The starting design was an antibody Fv set against small nuclear ribonucleoprotein G from Tremellales. All poses, contacts and outcomes described here were computed, and none was measured in an experiment.

Target sequence: MSRVAQPELKKFMDRRLFLHLQGGRNVSGVLRGFDMFLNLVVDNAYEELGAGIRKPCGMVVIRGNSVSSMELLDSMRV

Starting design: VH: EVQLVESGGGLVQPGGSLRLSCAASGFTGEYASMHWVRQAPGKGLEWVASINLDDGYTYYADSVKGRFTISADTSKNTAYLQMNSLRAEDTAVYYCARFVVYSNGRNTFYWGQGTLVTVSS VL: DIQMTQSPSSLSASVGDRVTITCRASQSIFNYLAWYQQKPGKAPKLLIYSASSLQSGVPSRFSGSRSGTDFTLTISSLQPEDFATYYCQQHYSSSLTFGQGTKVEIK

This is the structural model for those sequences.
């Protein structure tokens, strides 16, 4: 799932996502909104550092151009 | 220059105890965790225990729960593995490994050279 | 715990051959998968991090790929120095787990 169109993002509303960002950073959180440029509002967010290390970020806005890909976190509902 | 050095291995009888140390130097990452991984003679790598240096939480393989304790002293940049009630199947080379996350988002593992623990009558 | 199923357990190949080694995770681990090379008497050496990123100083004949929970290490043209055992390792969770290892023997 390396590319996501706006209709696909509607399916992900209120679902917990794992976001692969530019520069190798990863963020998880619940999708609460998006715009036509695919900027995302993500709540209950964590910076995913690996080896079980997660740093809470609260609610964040993620620029669409910083997202490389996204995946559902099947085990999480918020 | 980064370095991990294990020590404390040796020969011990079944039921005995050993304490392994892993001294870290030269690390500059934002976040880290320390891990013990063992390798029995002729066998594969087996994770043993982990400690998250950010929050101090510890995690153990089922095979060592209740017998082994991982800890860290951040002031000395050293992690420890206290091994109690040792069994013959604990015989292995014990590696420490450090997971490091840098400010640019890169993450990696560093490994020590290992220390041998032999549990034999 | 997250189980890593690695295959094959061993293989023999000639210099110049293309070699592939696979790992399957029992659940999603995203790209938190590393590949290691280990020679007898030595600590594991990191080859690939984040499923597909080549570690600095590692020859470009090594590559990694991901398809869902399936991960592949490829050696495009096997060299004599590539005789070793290879391991995959997940680090999505705090309880790291390794594949069983693949011993590569050069004919």
């Amino acid at each position: 799932m390396s590319r996501v169109a706006q209709p696909e993002l509607k399916k992900f509303m209120d679902r917990r996502l794992f976001l692969h960002l530019q520069g190798g950073r990863n963020v998880s959180g619940v999708l609460r909104g998006f715009d036509m440029f695919l900027n995302l509002v993500v709540d209950n967010a964590y910076e995913e550092l690996g080896a079980g290390i997660r740093k809470p970020c609260g609610m964040v806005v993620i620029r669409g151009n910083s997202v490389s890909s996204m995946e559902l976190l099947d085990s999480m509902r918020v | 220059e980064v370095q991990l050095v294990e020590s404390g291995g040796g020969l011990v009888q079944p039921g005995g105890s050993l304490r392994l140390s892993c001294a870290a130097s030269g690390f500059t990452g934002e976040y880290a965790s320390m891990h013990w991984v063992r390798q029995a003679p002729g066998k594969g790598l087996e994770w043993v225990a982990s400690i998250n240096l950010d929050d101090g939480y510890t995690y153990y393989a089922d095979s060592v729960k209740g017998r082994f304790t991982i800890s860290a002293d951040t002031s000395k940049n050293t992690a420890y593995l206290q091994m109690n009630s040792l069994r013959a199947e604990d015989t292995a080379v014990y590696y420490c490994a450090r997971f490091v996350v840098y400010s640019n988002g890169r993450n990696t593992f560093y490994w020590g050279q290992g220390t041998l623990v032999t549990v034999s009558s | 715990d997250i189980q890593m199923t690695q295959s094959p357990s061993s293989l023999s190949a000639s210099v110049g051959d293309r070699v592939t080694i696979t790992c399957r995770a029992s659940q999603s681990i995203f790209n938190y998968l590393a590949w290691y090379q280990q020679k007898p008497g030595k600590a594991p050496k990191l080859l690939i991090y984040s499923a597909s990123s080549l570690q600095s100083g590692v020859p470009s004949r090594f590559s990694g790929s991901r398809s869902g929970t399936d991960f592949t290490l490829t050696i495009s043209s096997l060299q004599p120095e590539d005789f070793a055992t290879y391991y995959c390792q997940q680090h999505y969770s705090s309880s790291l787990t390794f594949g069983q290892g693949t011993k590569v023997e050069i004919k």

Numbering runs sequentially along each chain rather than by an antibody scheme. The Fv sat around target residues Glu48 to Lys55, where two strands are joined by a short loop at Ala51 and Gly52. Heavy-chain Phe99 lay along Leu49, Gly50, Ala51 and Ile53. Heavy-chain Tyr31 and Val101 also met Leu49, and the backbone of heavy-chain Ser103 bonded to target Arg25. Light-chain His91, Tyr92 and Ser94 hydrogen-bonded to the loop's backbone. Nearby, light-chain Phe30 and Tyr32 covered target Phe18, light-chain Asn31 rested against His20, and light-chain Arg66 formed a salt bridge with Glu71. This design was the first reference, the running best on which each substitution was made and against which it was judged.

In the first round, light-chain F30S in CDR-L1 was predicted to be tolerated, scoring about level with the reference. The phenylalanine had covered target Phe18, Glu71 and Leu73, whereas serine only grazed Asn26. Elsewhere, light-chain His91 settled against target Ala51. The ring therefore seemed dispensable despite the surface it covered, but removing it brought no advantage, and Phe30 stayed.

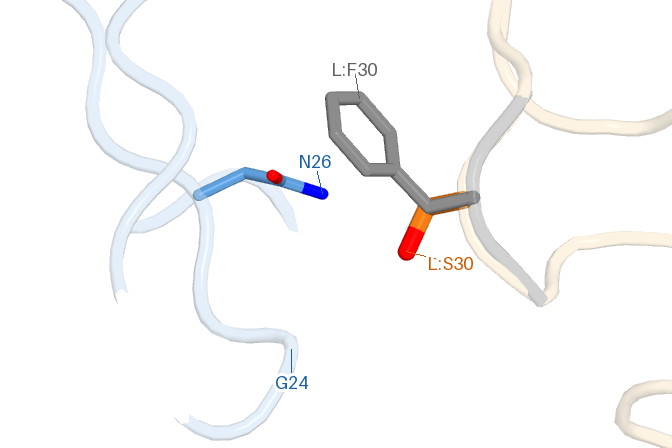
Light-chain F30S near target Gly24 and Asn26, with the old binder laid onto the new pose, the old side chain gray, the new one orange and target residues blue. Each close-up shows one of several predicted models, with close polar atoms joined by dashes; some don't hold up in repeat predictions, and the text doesn't count them.

Light-chain S93H, in CDR-L3, made no appreciable difference in silico. Serine had only brushed target Ala51 and Gly52, and histidine did the same while adding a faint contact with Arg54. The larger side chain apparently found room but nothing to grip, and it was not kept.

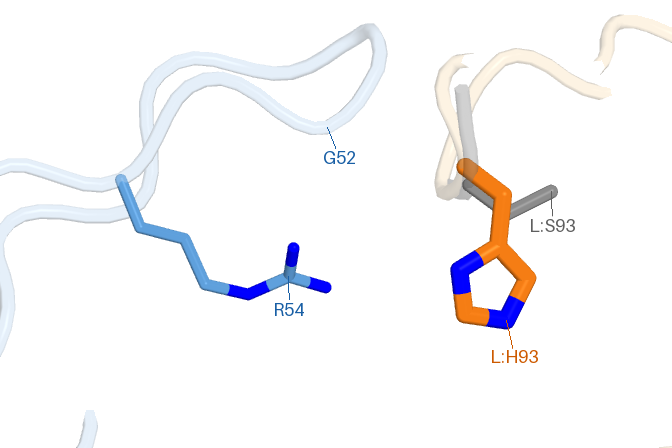
Light-chain S93H with target Gly52 and Arg54.

The next round, heavy-chain F99S in CDR-H3, scored below the reference. Phenylalanine had spread across target Leu49, Gly50, Ala51 and Ile53; with serine, the complex could not be modelled reliably enough to assign new contacts. A small polar group probably could not replace a broad ring over this nonpolar stretch, so Phe99 remained.

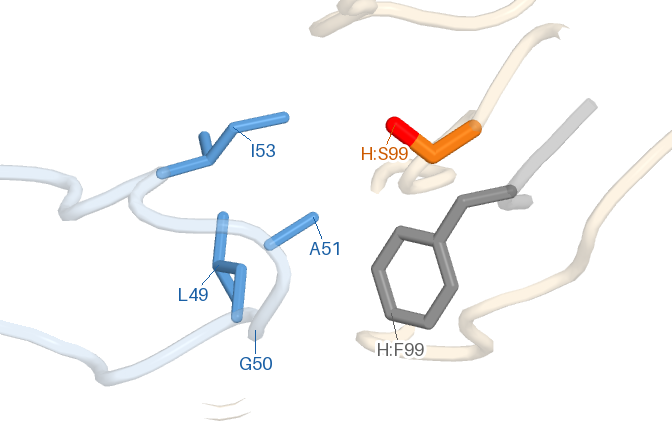
Heavy-chain F99S with target Leu49, Gly50, Ala51 and Ile53.

Heavy-chain D54Y, in CDR-H2, outperformed the reference in silico. Aspartate had made no consistent contact with the target, while tyrosine reached lightly to Ile53, Arg54, Lys55 and Pro56. An aromatic ring can lie against isoleucine and the aliphatic part of lysine, which may explain the gain, though the contacts were tenuous. This design became the reference.

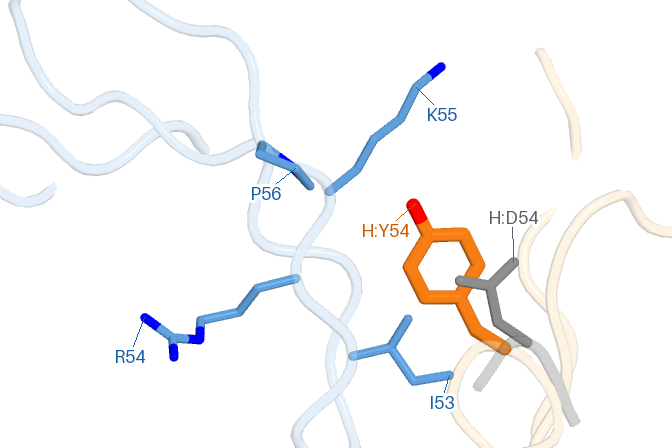
Heavy-chain D54Y with target Ile53, Arg54, Lys55 and Pro56.

Two positions away, heavy-chain N52Y was predicted to be severely damaging. Asparagine had just skimmed target Gly52 and Ile53, and the tyrosine variant gave no trustworthy pose. One possibility is that a bulky ring did not fit so close to the target loop, but there were no dependable contacts to confirm it. The substitution was dropped.

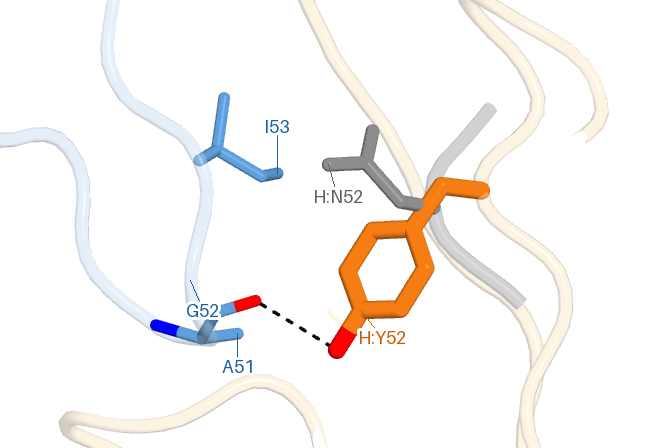
Heavy-chain N52Y with target Ala51, Gly52 and Ile53.

Light-chain S93P scored far below the reference. Where serine had made only glancing contact, proline formed main-chain hydrogen bonds with target Ala51 and Gly52 and met Val78, while heavy-chain Ser33 and His35 also engaged Ala51. However, light-chain Tyr92 lost its backbone bond to Gly52, and light-chain Asn31 let go of His20 and Asn26. Since histidine had been tolerated here, proline's constrained backbone was the likelier problem, perhaps shifting how CDR-L3 held the target. Ser93 was retained.

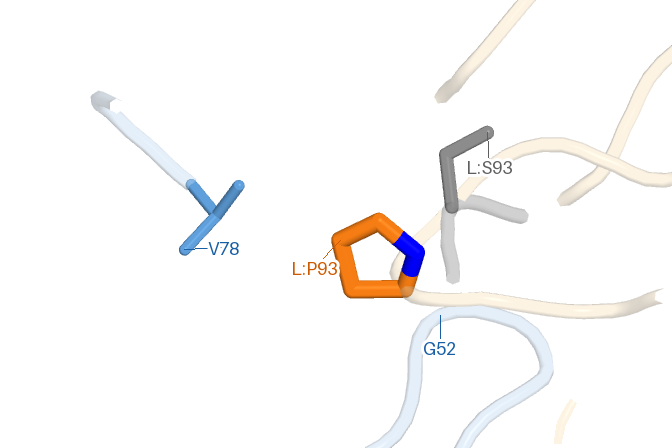
Light-chain S93P with target Gly52 and Val78.

The following round, light-chain Y32F in CDR-L1, was predicted to be advantageous. Tyrosine had hydrogen-bonded to target Asn26 and the backbone of Glu48 while lying against Phe18 and Gly50. Phenylalanine gave up those bonds, and light-chain Asn31 lost its own to Asn26, but the ring now contacted Glu48 and Leu49 as well as Phe18 and Gly50. A buried hydroxyl must repay the cost of shedding water, and close nonpolar contact may have been worth more here. Phe32 joined heavy-chain Tyr54 in the reference.

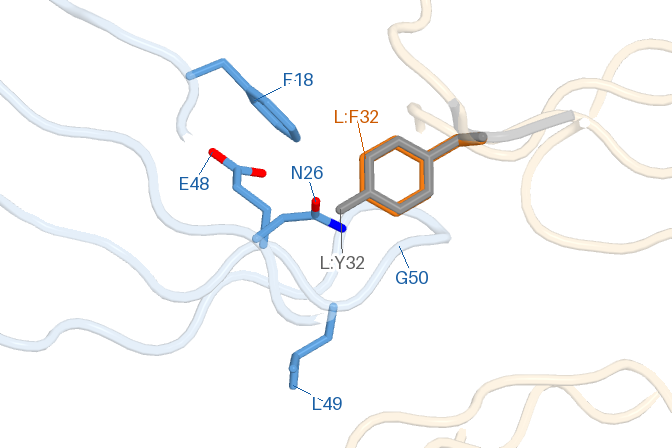
Light-chain Y32F with target Phe18, Asn26, Glu48, Leu49 and Gly50.

With light-chain S94P, in CDR-L3, the predicted outcome was essentially unchanged. Serine's hydrogen bond to the backbone of target Ala51 gave way to proline resting against the same residue. The exchange appeared even, and this position accepted the ring that its neighbour had not. It was not carried forward.

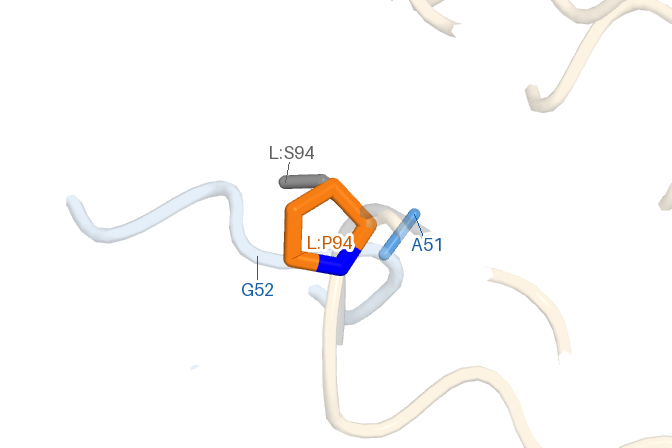
Light-chain S94P with target Ala51 and Gly52.

Light-chain S28N, in CDR-L1, scored on a par with the reference. Serine had leaned against target Met76, and asparagine instead hydrogen-bonded to Glu71. That carboxylate was already paired with light-chain Arg66, so another polar partner may have added little. Ser28 stayed.

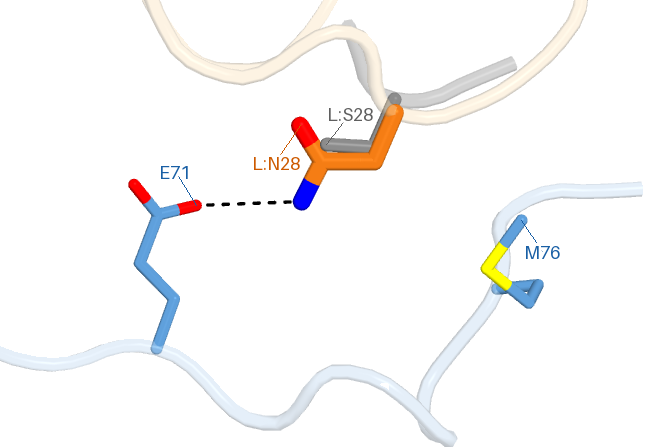
Light-chain S28N with target Glu71 and Met76.

Heavy-chain F99Y was predicted to be tolerated, with no clear gain. Tyrosine preserved the phenylalanine's contacts with target Leu49, Gly50, Ala51 and Ile53 and added a hydrogen bond to the Leu49 backbone. The ring seemed to do the useful work, with the new bond perhaps only replacing one to water. The reference was left unchanged.

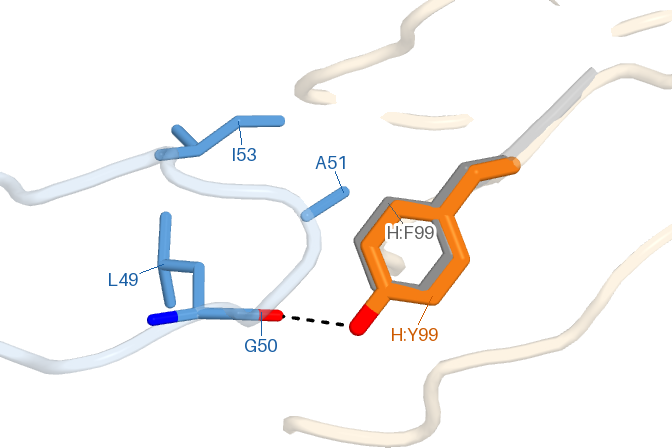
Heavy-chain F99Y with target Leu49, Gly50, Ala51 and Ile53.

At the same position, heavy-chain F99W scored neither above nor below the reference to any real degree. Tryptophan still covered target Leu49, Gly50 and Ala51 and bonded to the backbone of Leu49 and Gly50, but it no longer lay against Ile53. Taken with the serine and tyrosine variants, this suggested a need for a large aromatic face, with little preference as to which. Phenylalanine was kept.

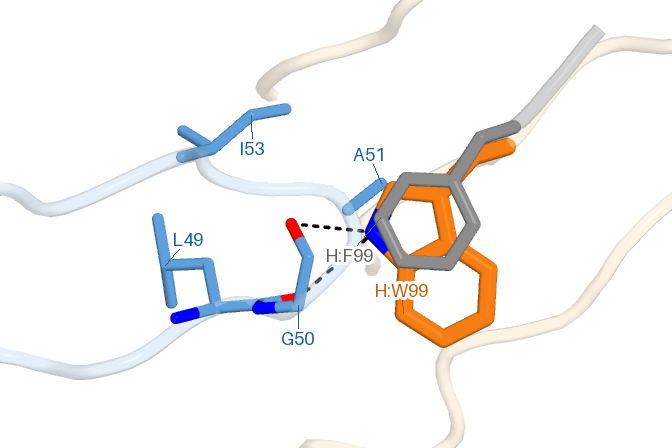
Heavy-chain F99W with target Leu49, Gly50, Ala51 and Ile53.

Light-chain H91D, in CDR-L3, scored above the reference. Histidine had held target Ala51 through a main-chain hydrogen bond. Aspartate kept that link, extended it to Gly52, and nestled against Ala51 with its side chain bonded to that residue's backbone. A short carboxylate is well suited to accepting hydrogen bonds from the exposed amides of a turn, a plausible source of the gain.

The surroundings shifted too. Heavy-chain Tyr54 closed onto target Ile53, heavy-chain Phe109 met Ala51, and the backbone of light-chain Tyr92 exchanged Gly52 for Arg54, while heavy-chain Tyr31 released Leu49 and Lys55. The benefit may thus have come partly from this reseating. Asp91 was carried into the reference.

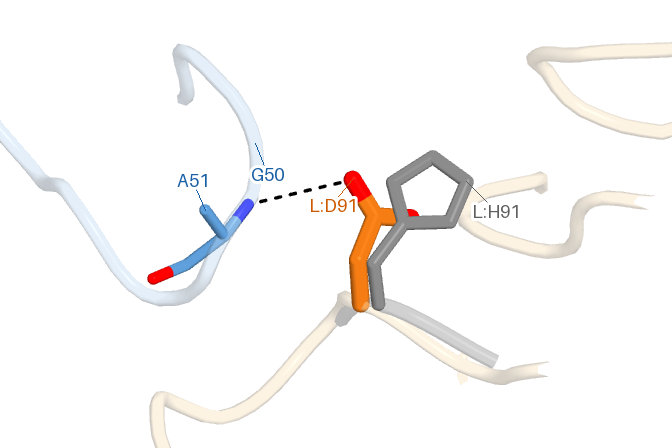
Light-chain H91D with target Gly50 and Ala51.

The round with light-chain S94Q ended roughly level in silico. In this reference serine only grazed target Ala51 and Gly52, whereas glutamine lay against Gly52 and bonded to its backbone. Heavy-chain Phe99 meanwhile lost contact with Ile53, possibly cancelling any benefit. Like proline before it, glutamine was accepted but not adopted.

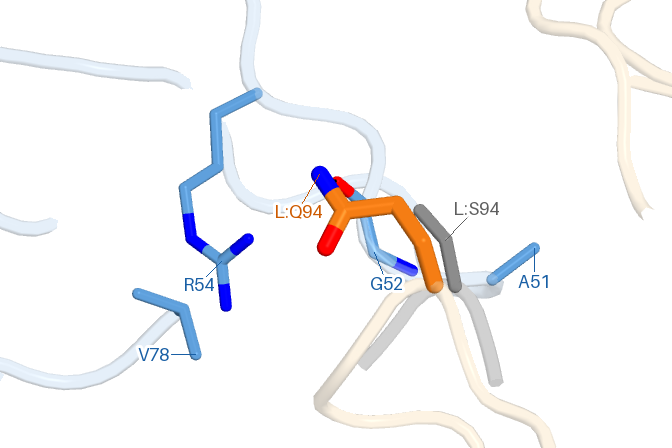
Light-chain S94Q with target Ala51, Gly52, Arg54 and Val78.

Heavy-chain N104K, in CDR-H3, was predicted to be neutral. Asparagine had brushed target Gly23 and Arg25, and lysine stayed only loosely near Arg25, presumably free to keep the like charges apart. Light-chain Asp91 lost its added contacts with Ala51 and Gly52, while light-chain Ser94 regained a bond to the Ala51 backbone. Asn104 remained.

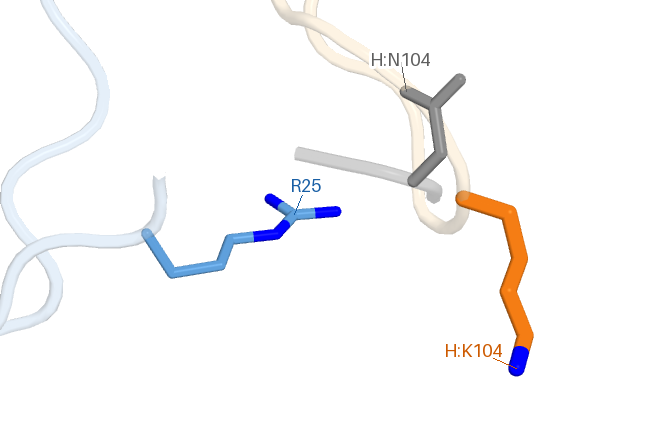
Heavy-chain N104K with target Arg25.

Next door, heavy-chain G105P scored about the same as the reference. Glycine had been marginally in touch with target Arg25, and proline had no lasting contact at all. Heavy-chain Ser103 lost its bond to Arg25 and light-chain Asp91 loosened its hold on Ala51, but heavy-chain Tyr102 engaged Glu47 and heavy-chain Asn52 met Ile53. These changes seemed to balance, and glycine was retained.

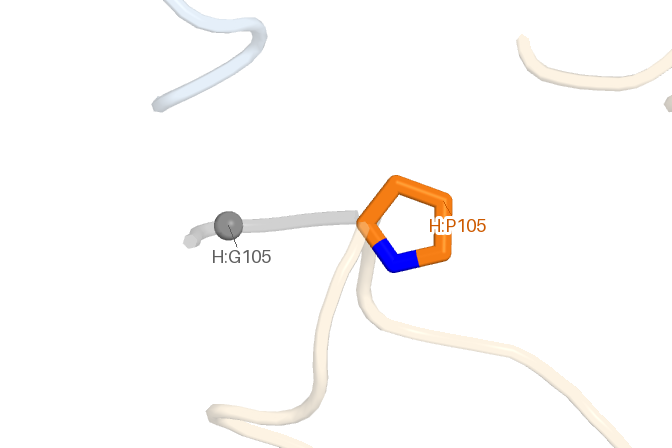
Heavy-chain G105P, with the old binder laid onto the new pose and no target residue close enough to be drawn.

Heavy-chain V101M, also in CDR-H3, underperformed in silico. Both side chains rested against target Leu49, so the longer, more flexible methionine gained no new partner. Light-chain Asp91 lost its added contacts with Ala51 and Gly52, and light-chain Ser94 bonded to Ala51, but the same shift had been harmless with heavy-chain N104K. The contacts therefore did not explain the decline. Valine stayed, its compact shape perhaps the better fit.

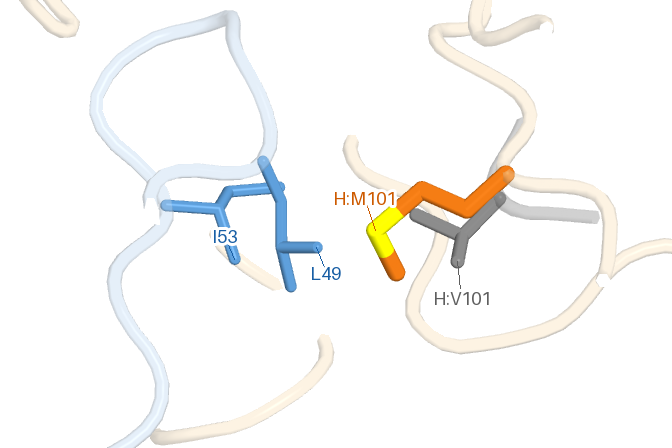
Heavy-chain V101M with target Leu49 and Ile53.

Light-chain F30R was predicted to be strongly damaging. Arginine kept the phenylalanine's contacts with target Phe18, Glu71 and Leu73 and added a salt bridge to Glu71. Heavy-chain Tyr31 regained Lys55, but heavy-chain Tyr54 came away from Ile53 and light-chain Tyr92 no longer lay against Arg54. Serine had been tolerated here in the starting design, so losing the ring was an unlikely explanation on its own. More plausibly, a bulky positive group was ill suited to a partly nonpolar patch where light-chain Arg66 already served Glu71. The substitution was discarded.

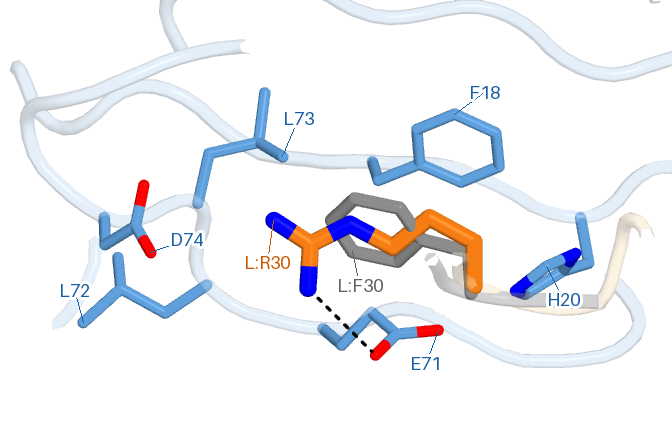
Light-chain F30R with target Phe18, His20, Glu71, Leu72, Leu73 and Asp74.

The best design overall combined heavy-chain D54Y with light-chain Y32F and H91D. It scored far above the starting design, and its interface was predicted with confidence.

Final design: VH: EVQLVESGGGLVQPGGSLRLSCAASGFTGEYASMHWVRQAPGKGLEWVASINLYDGYTYYADSVKGRFTISADTSKNTAYLQMNSLRAEDTAVYYCARFVVYSNGRNTFYWGQGTLVTVSS VL: DIQMTQSPSSLSASVGDRVTITCRASQSIFNFLAWYQQKPGKAPKLLIYSASSLQSGVPSRFSGSRSGTDFTLTISSLQPEDFATYYCQQDYSSSLTFGQGTKVEIK

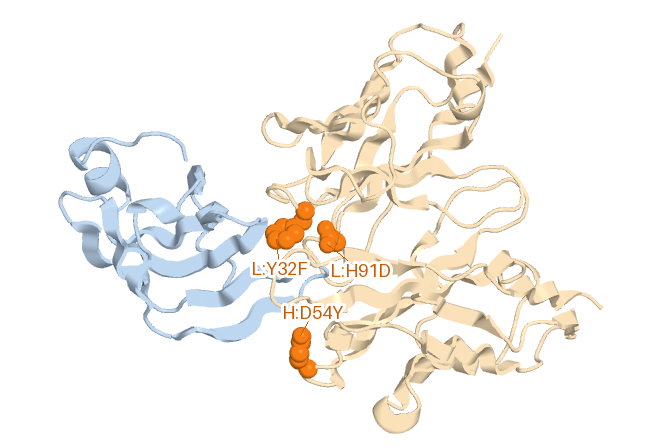
The whole final complex, with the target pale blue, the binder pale orange and the side chains that differ from the start as orange spheres.

The predictions favored a binder that enclosed the target's Leu49 to Lys55 segment with aromatic surfaces and met the backbone of its loop with hydrogen bonds. On the heavy chain, that meant an aromatic ring at position 99 over Leu49 to Ala51, compact Val101 against Leu49, and Tyr54 against Ile53 and Lys55. On the light chain, it meant a ring without a hydroxyl at position 32, between Phe18 and Gly50, and a short acidic side chain at position 91 facing Ala51. Heavy-chain Asn107 and Phe109 and light-chain Tyr92 and Arg66 supported the modelled interface but were never varied.

Light-chain positions 28 and 94 and heavy-chain positions 104 and 105 accepted the changes tried without benefit. The predictions argued against serine at heavy-chain 99, tyrosine at heavy-chain 52, methionine at heavy-chain 101, proline at light-chain 93 and arginine at light-chain 30. An extra hydrogen bond or salt bridge was no reliable guide by itself; the models appeared to favor a close fit around the Ala51 loop and the strands on either side.